# A nanobody against a bacterial acylphosphatase

The starting design is a 113-residue nanobody that lies across a helix of a bacterial acylphosphatase, the neighbouring loops and the C-terminal strand.

Target: MAKRLRLHGRVQGVFCRAYCSQYARLLKIHGAASNLADGTVQVFLNIDDPEMIRRYVSYLINNPKDFTFYGRIESVEEDDYSGSITGDYQF

Starting nanobody: DVQLVESGGGLVQPGGSLRLSCAASESLSKSWFLAWYRQGPGEQRELVAVISGMDVTDYADSVKGRFTISRDNAKNMVYLLMSNLRPEDTAVYYCNRLDAEPWGQGTQVTVSS

Computed backbone of the complex, before any changes:
Amino acid sequence: MAKRLRLHGRVQGVFCRAYCSQYARLLKIHGAASNLADGTVQVFLNIDDPEMIRRYVSYLINNPKDFTFYGRIESVEEDDYSGSITGDYQF
Amino acid sequence: DVQLVESGGGLVQPGGSLRLSCAASESLSKSWFLAWYRQGPGEQRELVAVISGMDVTDYADSVKGRFTISRDNAKNMVYLLMSNLRPEDTAVYYCNRLDAEPWGQGTQVTVSS
């Protein structure tokens, strides 16, 4: 069982997908990130651990490692996901 | 640690083109995001282009449509093809893994008539 996140805010054209990948790699989470046509960024996480998902989202919002990101995440939606994990920025 | 060495910079007129090269001391991992940065006089270093291990690219708005990043894993090379150059593109250009240290010496690009 995987998790699907949708990031809202100023998240396209600001290196957000690479940013998401940097934190996923830091936390040893596999997945993928993609830009969606509605202006959001979709992130698949191949984990089923609520504590790690919460930590990942917290790191994206707080950026404790000061990774390059020129945008702002204003909200995050979470849904369960059971399909193939694909995306442009795989991690 | 991988060493990344930039080359290909020079003096070019506005509207001109250059291709920068970045040679890696070892095989490029498909898990690495590779990037070009630049730093103009008195400015902070800024990210201008990123390429993923699946060859997906992203660009700063200021260079989008004019610059193309690519990678050749067989040759351990990263490239930045710059076209329609403007004086504002004058900077030292650096190649690195995204958000990694240390930095190389960079390669100077000067766009002037």

Numbering runs sequentially along each chain rather than following an antibody scheme. All structures and binding changes here come from computational prediction, not experiment.

In CDR1, the backbone of Ser31 hydrogen-bonds to target Arg25, and Phe33 rests against target Ala18, Ser21 and Tyr89. CDR2 meets the strand through Ser52 and Val56, while its Asp58 forms a salt bridge with target Arg17. Binder Leu47, Val50, Asp58 and Ala60 surround target Phe15. In CDR3, Leu98 and Asp99 engage target Gln22, with Asp99 also reaching target Phe67 and Thr68. Each trial edits the parent sequence, meaning the best design so far.

## The helix face and Arg17

Trial 1 makes Ser31Pro in CDR1, and predicted affinity holds. The nanobody adopts a different pose, where Pro31 touches target Glu78 and bonds to it backbone to backbone, replacing the serine's bond to Arg25. The tie therefore says little about proline at the original site, and the parent sequence stays.

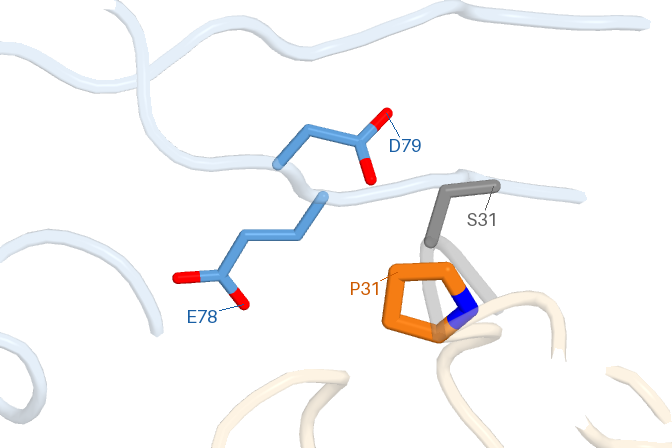
Ser31Pro near target Glu78 and Asp79, with the old binder laid onto the new pose, the old side chain gray, the new one orange and target residues blue. Dashes in these pictures mark polar contacts in a single prediction; the text counts only contacts that most of the models share.

In trial 2, Asp58Ser/Leu98Ser sharply lowers predicted affinity relative to the parent sequence. No reliable pose emerges. Serine has neither the charge that paired with target Arg17 nor the bulk leucine laid against Ala18 and Gln22, so either loss could matter.

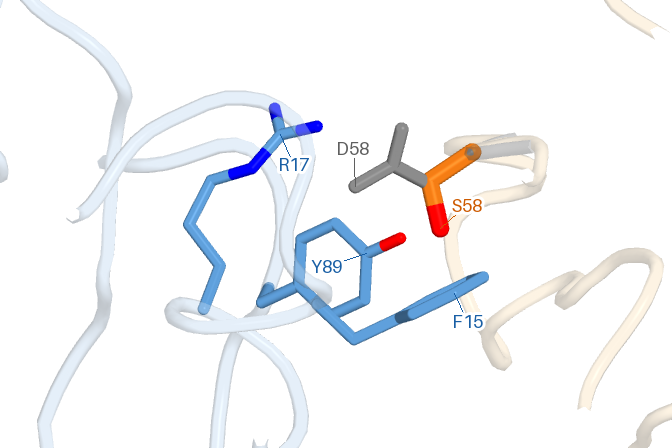
Asp58Ser, overlaid on the earlier pose, with target Phe15, Arg17 and Tyr89.

After Phe33Tyr/Asp58Ala in trial 3, the modelled interface is plausibly much less stable. Again the binder finds no convincing placement. Alanine cannot form the salt bridge to target Arg17, and tyrosine adds a hydroxyl to a ring that sat against the helix. The two effects cannot be separated.

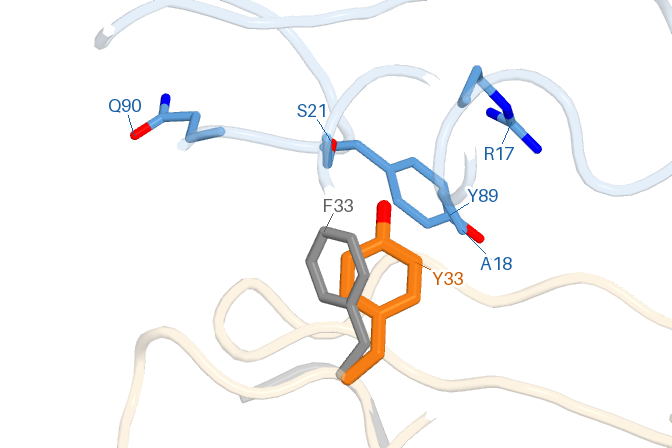
Phe33Tyr, overlaid on the earlier pose, with target Ala18, Ser21 and Tyr89.

## The C-terminal strand and the Thr68 loop

As a result of Val56Ser in trial 4, predicted affinity increases. Valine leaned on target Asp88 and Tyr89. Serine keeps the Tyr89 contact and hydrogen-bonds to the backbone of Gln90, so a small polar group seems to suit this exposed stretch of strand. Binder Met54 now reaches target Gln90 and Phe91, and binder Arg97 no longer sits close to the like-charged Arg25, although Leu98 loses its backbone bond to target Gln22. This becomes the parent sequence.

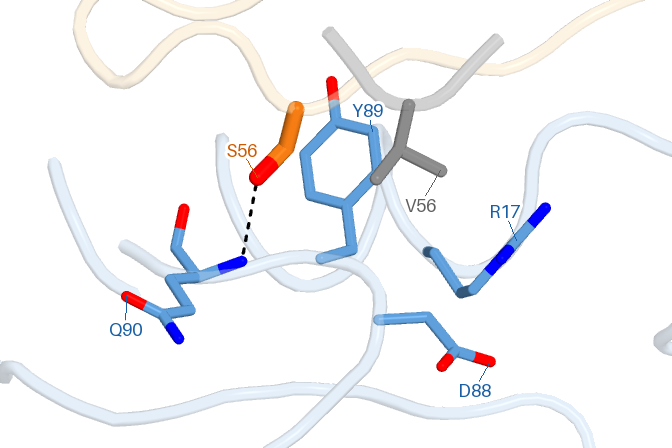
Val56Ser with target Asp88, Tyr89 and Gln90.

Against that baseline, trial 5's Thr57Val/Asp99Met greatly reduces predicted affinity. The variant has no dependable pose. Thr57 only grazed the target, whereas Asp99 hydrogen-bonded to target Gln22 and to both the side chain and backbone of Thr68. Methionine is a poor substitute for that carboxylate and is the likelier culprit.

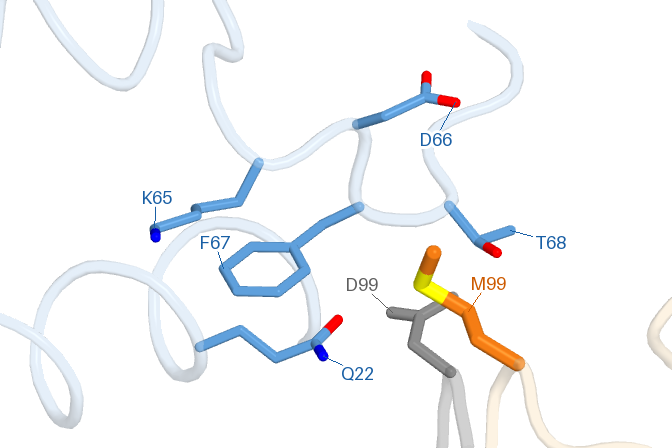
Asp99Met with target Gln22, Phe67 and Thr68.

## Arg25 and the Gln22 side

With Trp32Asp/Phe33Pro in trial 6, the computed interface is plausibly far more stable. Trp32 had no consistent target contact, but Asp32 forms a salt bridge with target Arg25. Pro33 lies against the same arginine, giving up the phenylalanine's contacts with Ser21 and Tyr89. Binder Leu98 regains its bond to target Gln22, and Lys64 is no longer close to target Arg17. Gathering CDR1 around Arg25 probably helps, though neither edit can claim the gain alone. Both are carried forward.

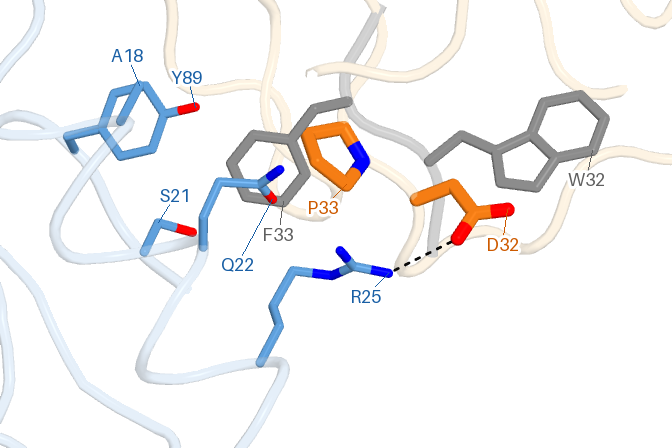
Trp32Asp/Phe33Pro with target Ser21, Arg25 and Tyr89.

Trial 7 makes Asp58Phe/Asp99Ile, and predicted affinity falls steeply. No trustworthy pose remains. Hydrophobic side chains replace the acid that paired with target Arg17 and the acid that bonded to Gln22 and Thr68, presumably leaving those polar groups unsatisfied.

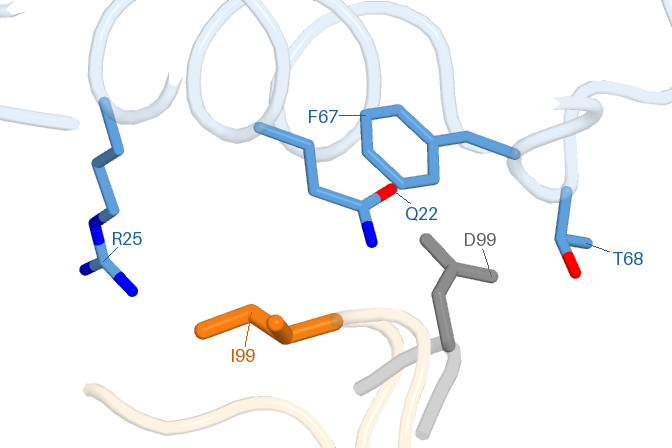
Asp99Ile with target Gln22, Phe67 and Thr68.

Compared with the parent sequence, Tyr59Trp/Asp99Lys in trial 8 strongly lowers predicted affinity. Tryptophan, like the tyrosine, only brushes the target around Phe15. Lysine still touches target Phe67 but makes none of the aspartate's hydrogen bonds, which suggests that contact with Phe67 is not enough.

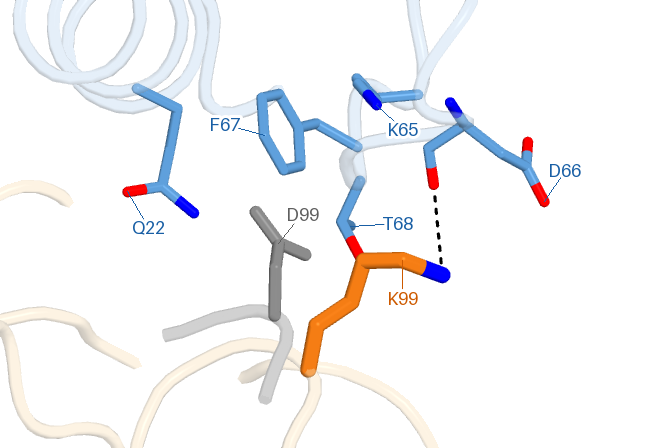
Asp99Lys with target Gln22, Phe67 and Thr68.

## The CDR1 rim

After Ser31Asp in trial 9, the modelled interface is plausibly as stable as before. The backbone bond to target Arg25 gives way to a glancing contact, and no new salt bridge forms, perhaps because binder Asp32 already serves that arginine. The edit is not kept.

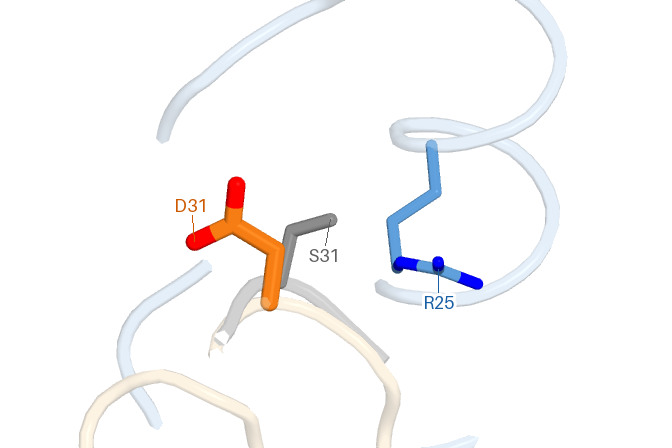
Ser31Asp with target Arg25.

With Lys30Ser in trial 10, predicted affinity holds. Neither side chain makes a lasting contact with the target, so removing this charge has little to act on. Lys30 stays.

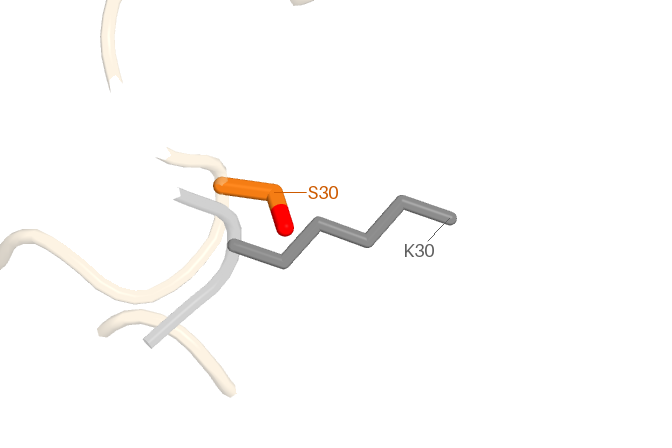
Lys30Ser, with no target residue near enough to draw.

Trial 11's Ser31Asp/Thr57Asp keeps predicted affinity at the parent sequence's level. This time Asp31 retains the backbone bond to target Arg25, while Asp57 skims Tyr89 just as threonine did. Neither acid finds a new partner, and neither is kept.

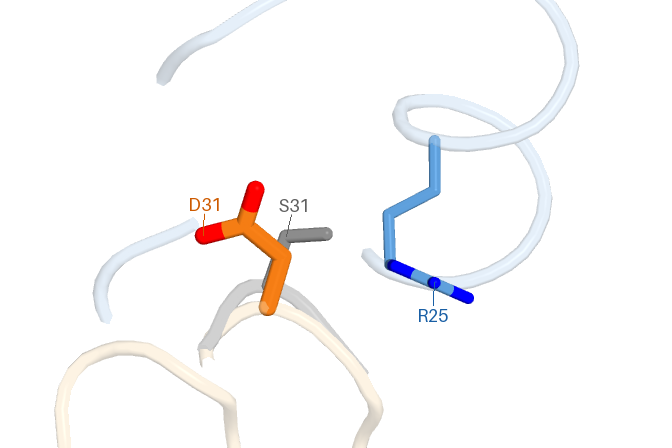
Ser31Asp with target Arg25.

## Between Phe15 and the strand

Following Ser56Val/Asp58Met in trial 12, the computed interface is plausibly much less stable. Valine returns to target Asp88 and forfeits the bond to Gln90. Methionine spreads over target Phe15, Arg17, Ala18 and Tyr89, but the salt bridge is gone. The pose shifts, and binder Pro33 and Met54 lose their contacts with Arg25 and Gln90. Broader nonpolar contact apparently cannot replace the polar links.

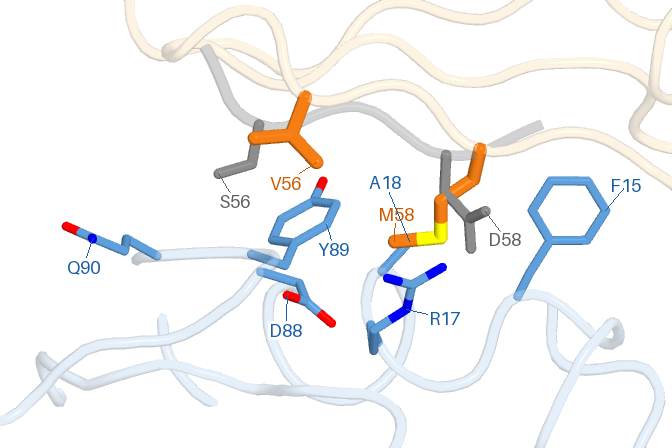
Ser56Val/Asp58Met with target Phe15, Arg17, Asp88, Tyr89 and Gln90.

As a result of Val50Ile/Asp99Thr in trial 13, predicted affinity drops heavily. Isoleucine covers target Phe15 and Ala18 as valine did. Threonine, although polar, makes no bonds to Gln22 or Thr68 and only grazes Phe67. The contacts point to position 99, where a hydroxyl seems unable to stand in for a carboxylate.

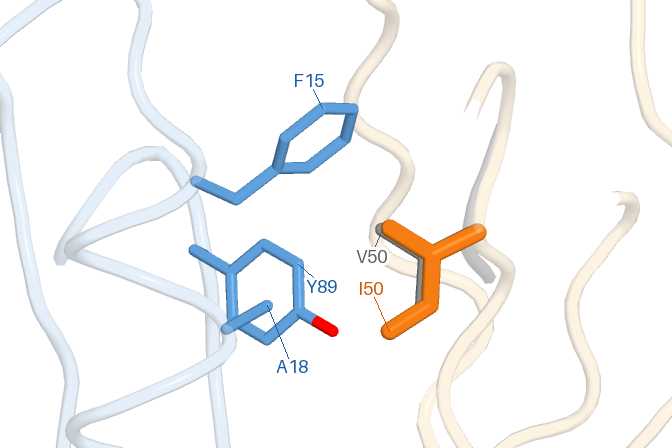
Val50Ile with target Phe15, Ala18 and Tyr89.

In trial 14, Leu28Ile/Ser52Asn raises predicted affinity over the parent sequence. Position 28 has no regular target contact either way. Asn52 lies against target Tyr89 and bonds to the Gln90 backbone, as Ser52 does in the parent sequence, and binder Lys64 returns to the vicinity of the like-charged Arg17. These contacts do not explain the gain. Both edits enter the parent sequence.

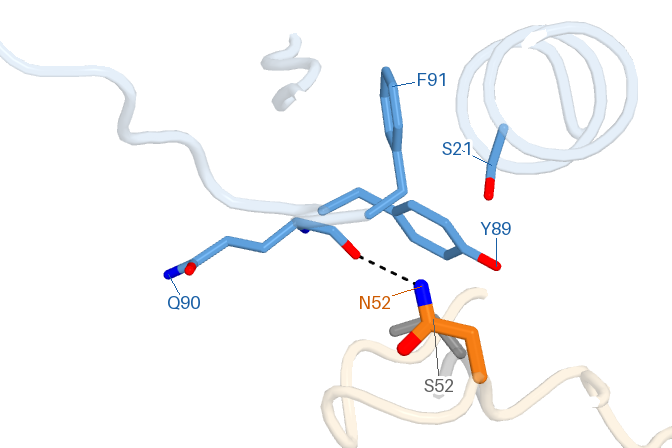
Ser52Asn with target Tyr89, Gln90 and Phe91.

After Ser56His/Leu98Ala in trial 15, the modelled interface is plausibly far less stable. Histidine touches target Tyr89 and Gln90 but bonds to the backbone of Asp88 instead of Gln90. Alanine hardly reaches target Gln22, which loses its bonds to both binder positions 98 and 99, and Ser31 lets go of target Arg25. The helix side seems to loosen, though either edit could be responsible.

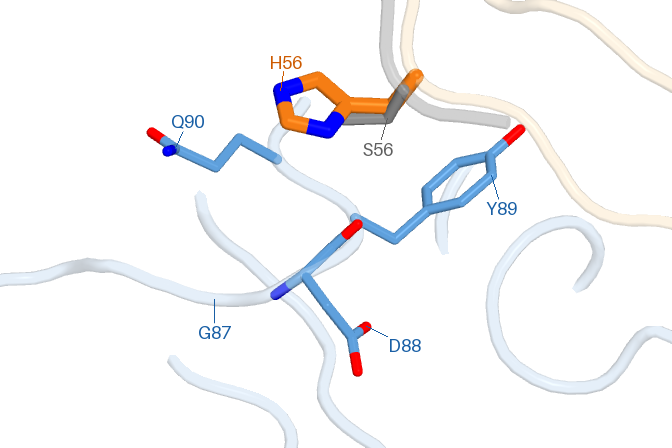
Ser56His with target Asp88, Tyr89 and Gln90.

## Arg17, Arg25 and Gln90

Trial 16 makes Ser31Leu/Asp58Leu, and predicted affinity decreases sharply. The binder cannot be placed with confidence. Ser31 bonded to target Arg25 through its backbone and has tolerated other substitutions, so suspicion falls on Leu58, which resembles aspartate in shape but offers target Arg17 no charge.

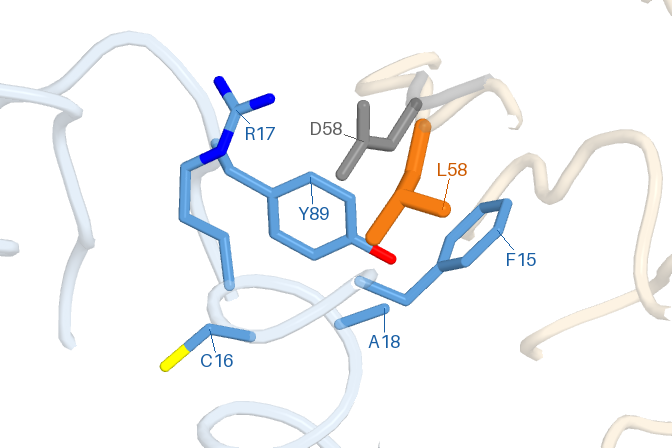
Asp58Leu, overlaid on the earlier pose, with target Phe15, Arg17 and Tyr89.

In trial 17, Asp32Gln leaves predicted affinity at baseline. A hydrogen bond to target Arg25 replaces the salt bridge, and binder Ser31 loses its backbone bond. A neutral polar partner thus appears sufficient for this arginine. The parent sequence keeps Asp32.

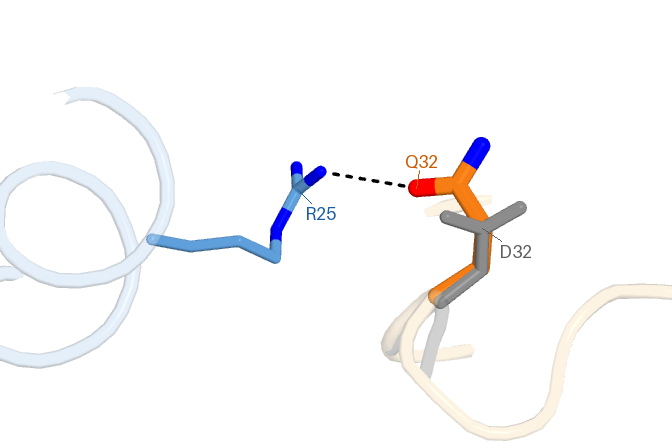
Asp32Gln with target Arg25.

With Asp58Ser/Tyr59His in trial 18, the computed interface is plausibly much less stable. No credible pose is found. Tyr59 was only at the fringe of target Phe15, so losing the acid opposite Arg17 is again the more likely cause.

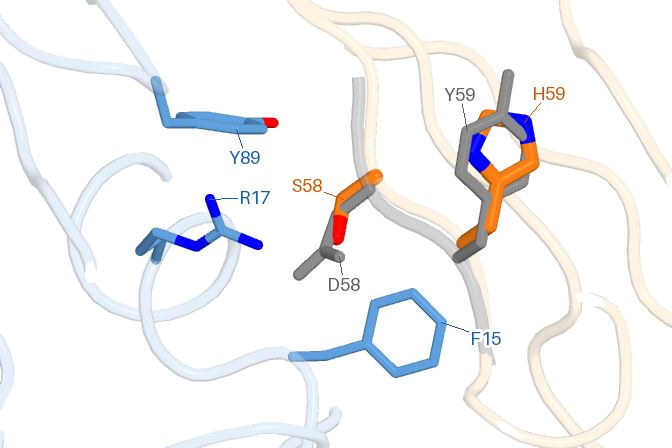
Asp58Ser/Tyr59His, overlaid on the earlier pose, with target Phe15, Arg17 and Tyr89.

As a result of Ser31Asp/Met54Asp in trial 19, predicted affinity falls a long way. Asp31 keeps the backbone bond to target Arg25, but Asp54 scarcely meets Gln90, against which methionine rested. Ser31Asp alone was neutral in an earlier parent sequence, which implicates position 54. A short, charged side chain probably cannot cover the strand as methionine does.

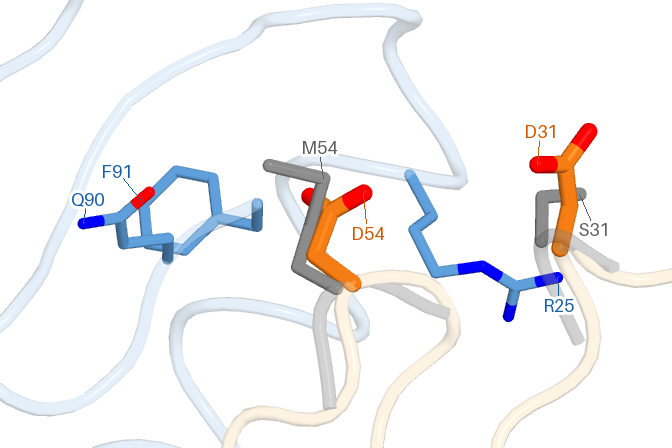
Ser31Asp/Met54Asp with target Arg25, Gln90 and Phe91.

## What this surface asks of a binder

The best design is that of trial 14, carrying Leu28Ile/Trp32Asp/Phe33Pro/Ser52Asn/Val56Ser. Its interface is confidently modelled, and its predicted binding is far better than the starting design's.

Final nanobody: DVQLVESGGGLVQPGGSLRLSCAASESISKSDPLAWYRQGPGEQRELVAVINGMDSTDYADSVKGRFTISRDNAKNMVYLLMSNLRPEDTAVYYCNRLDAEPWGQGTQVTVSS

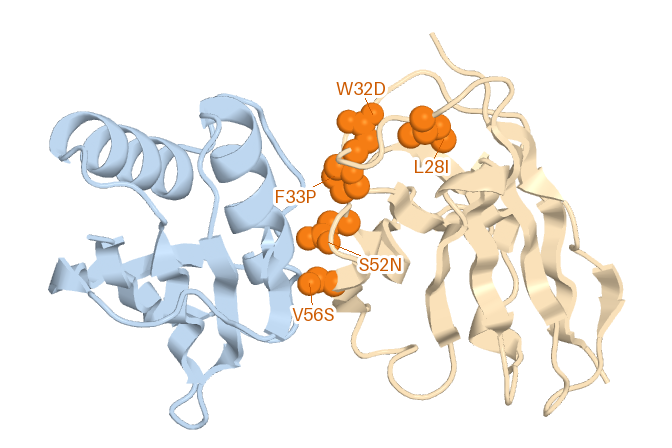
The final complex, with the target pale blue, the binder pale orange and side chains that differ from the start as orange spheres.

The predictions favor aspartate at binder position 58, facing target Arg17, and at 99, bonding to target Gln22 and Thr68. Every variant replacing either fares far worse, although each also carries a second edit. Around target Phe15, the models retain the nonpolar Leu47, Val50 and Ala60.

Along the strand, they favor compact hydrogen-bonding side chains, Asn52 and Ser56, directed at the target's Gln90 backbone, with the long, nonpolar Met54 alongside. On the helix, they favor aspartate or glutamine at 32 together with Pro33 against target Arg25, and leucine at 98 against Gln22. Binder positions 30, 31 and 57 tolerate some change without predicted gain.

The predictions argue against trading either key aspartate for hydrophobic bulk or a small neutral residue, against valine at 56 and, less directly, against shrinking Leu98 or putting an acid at 54.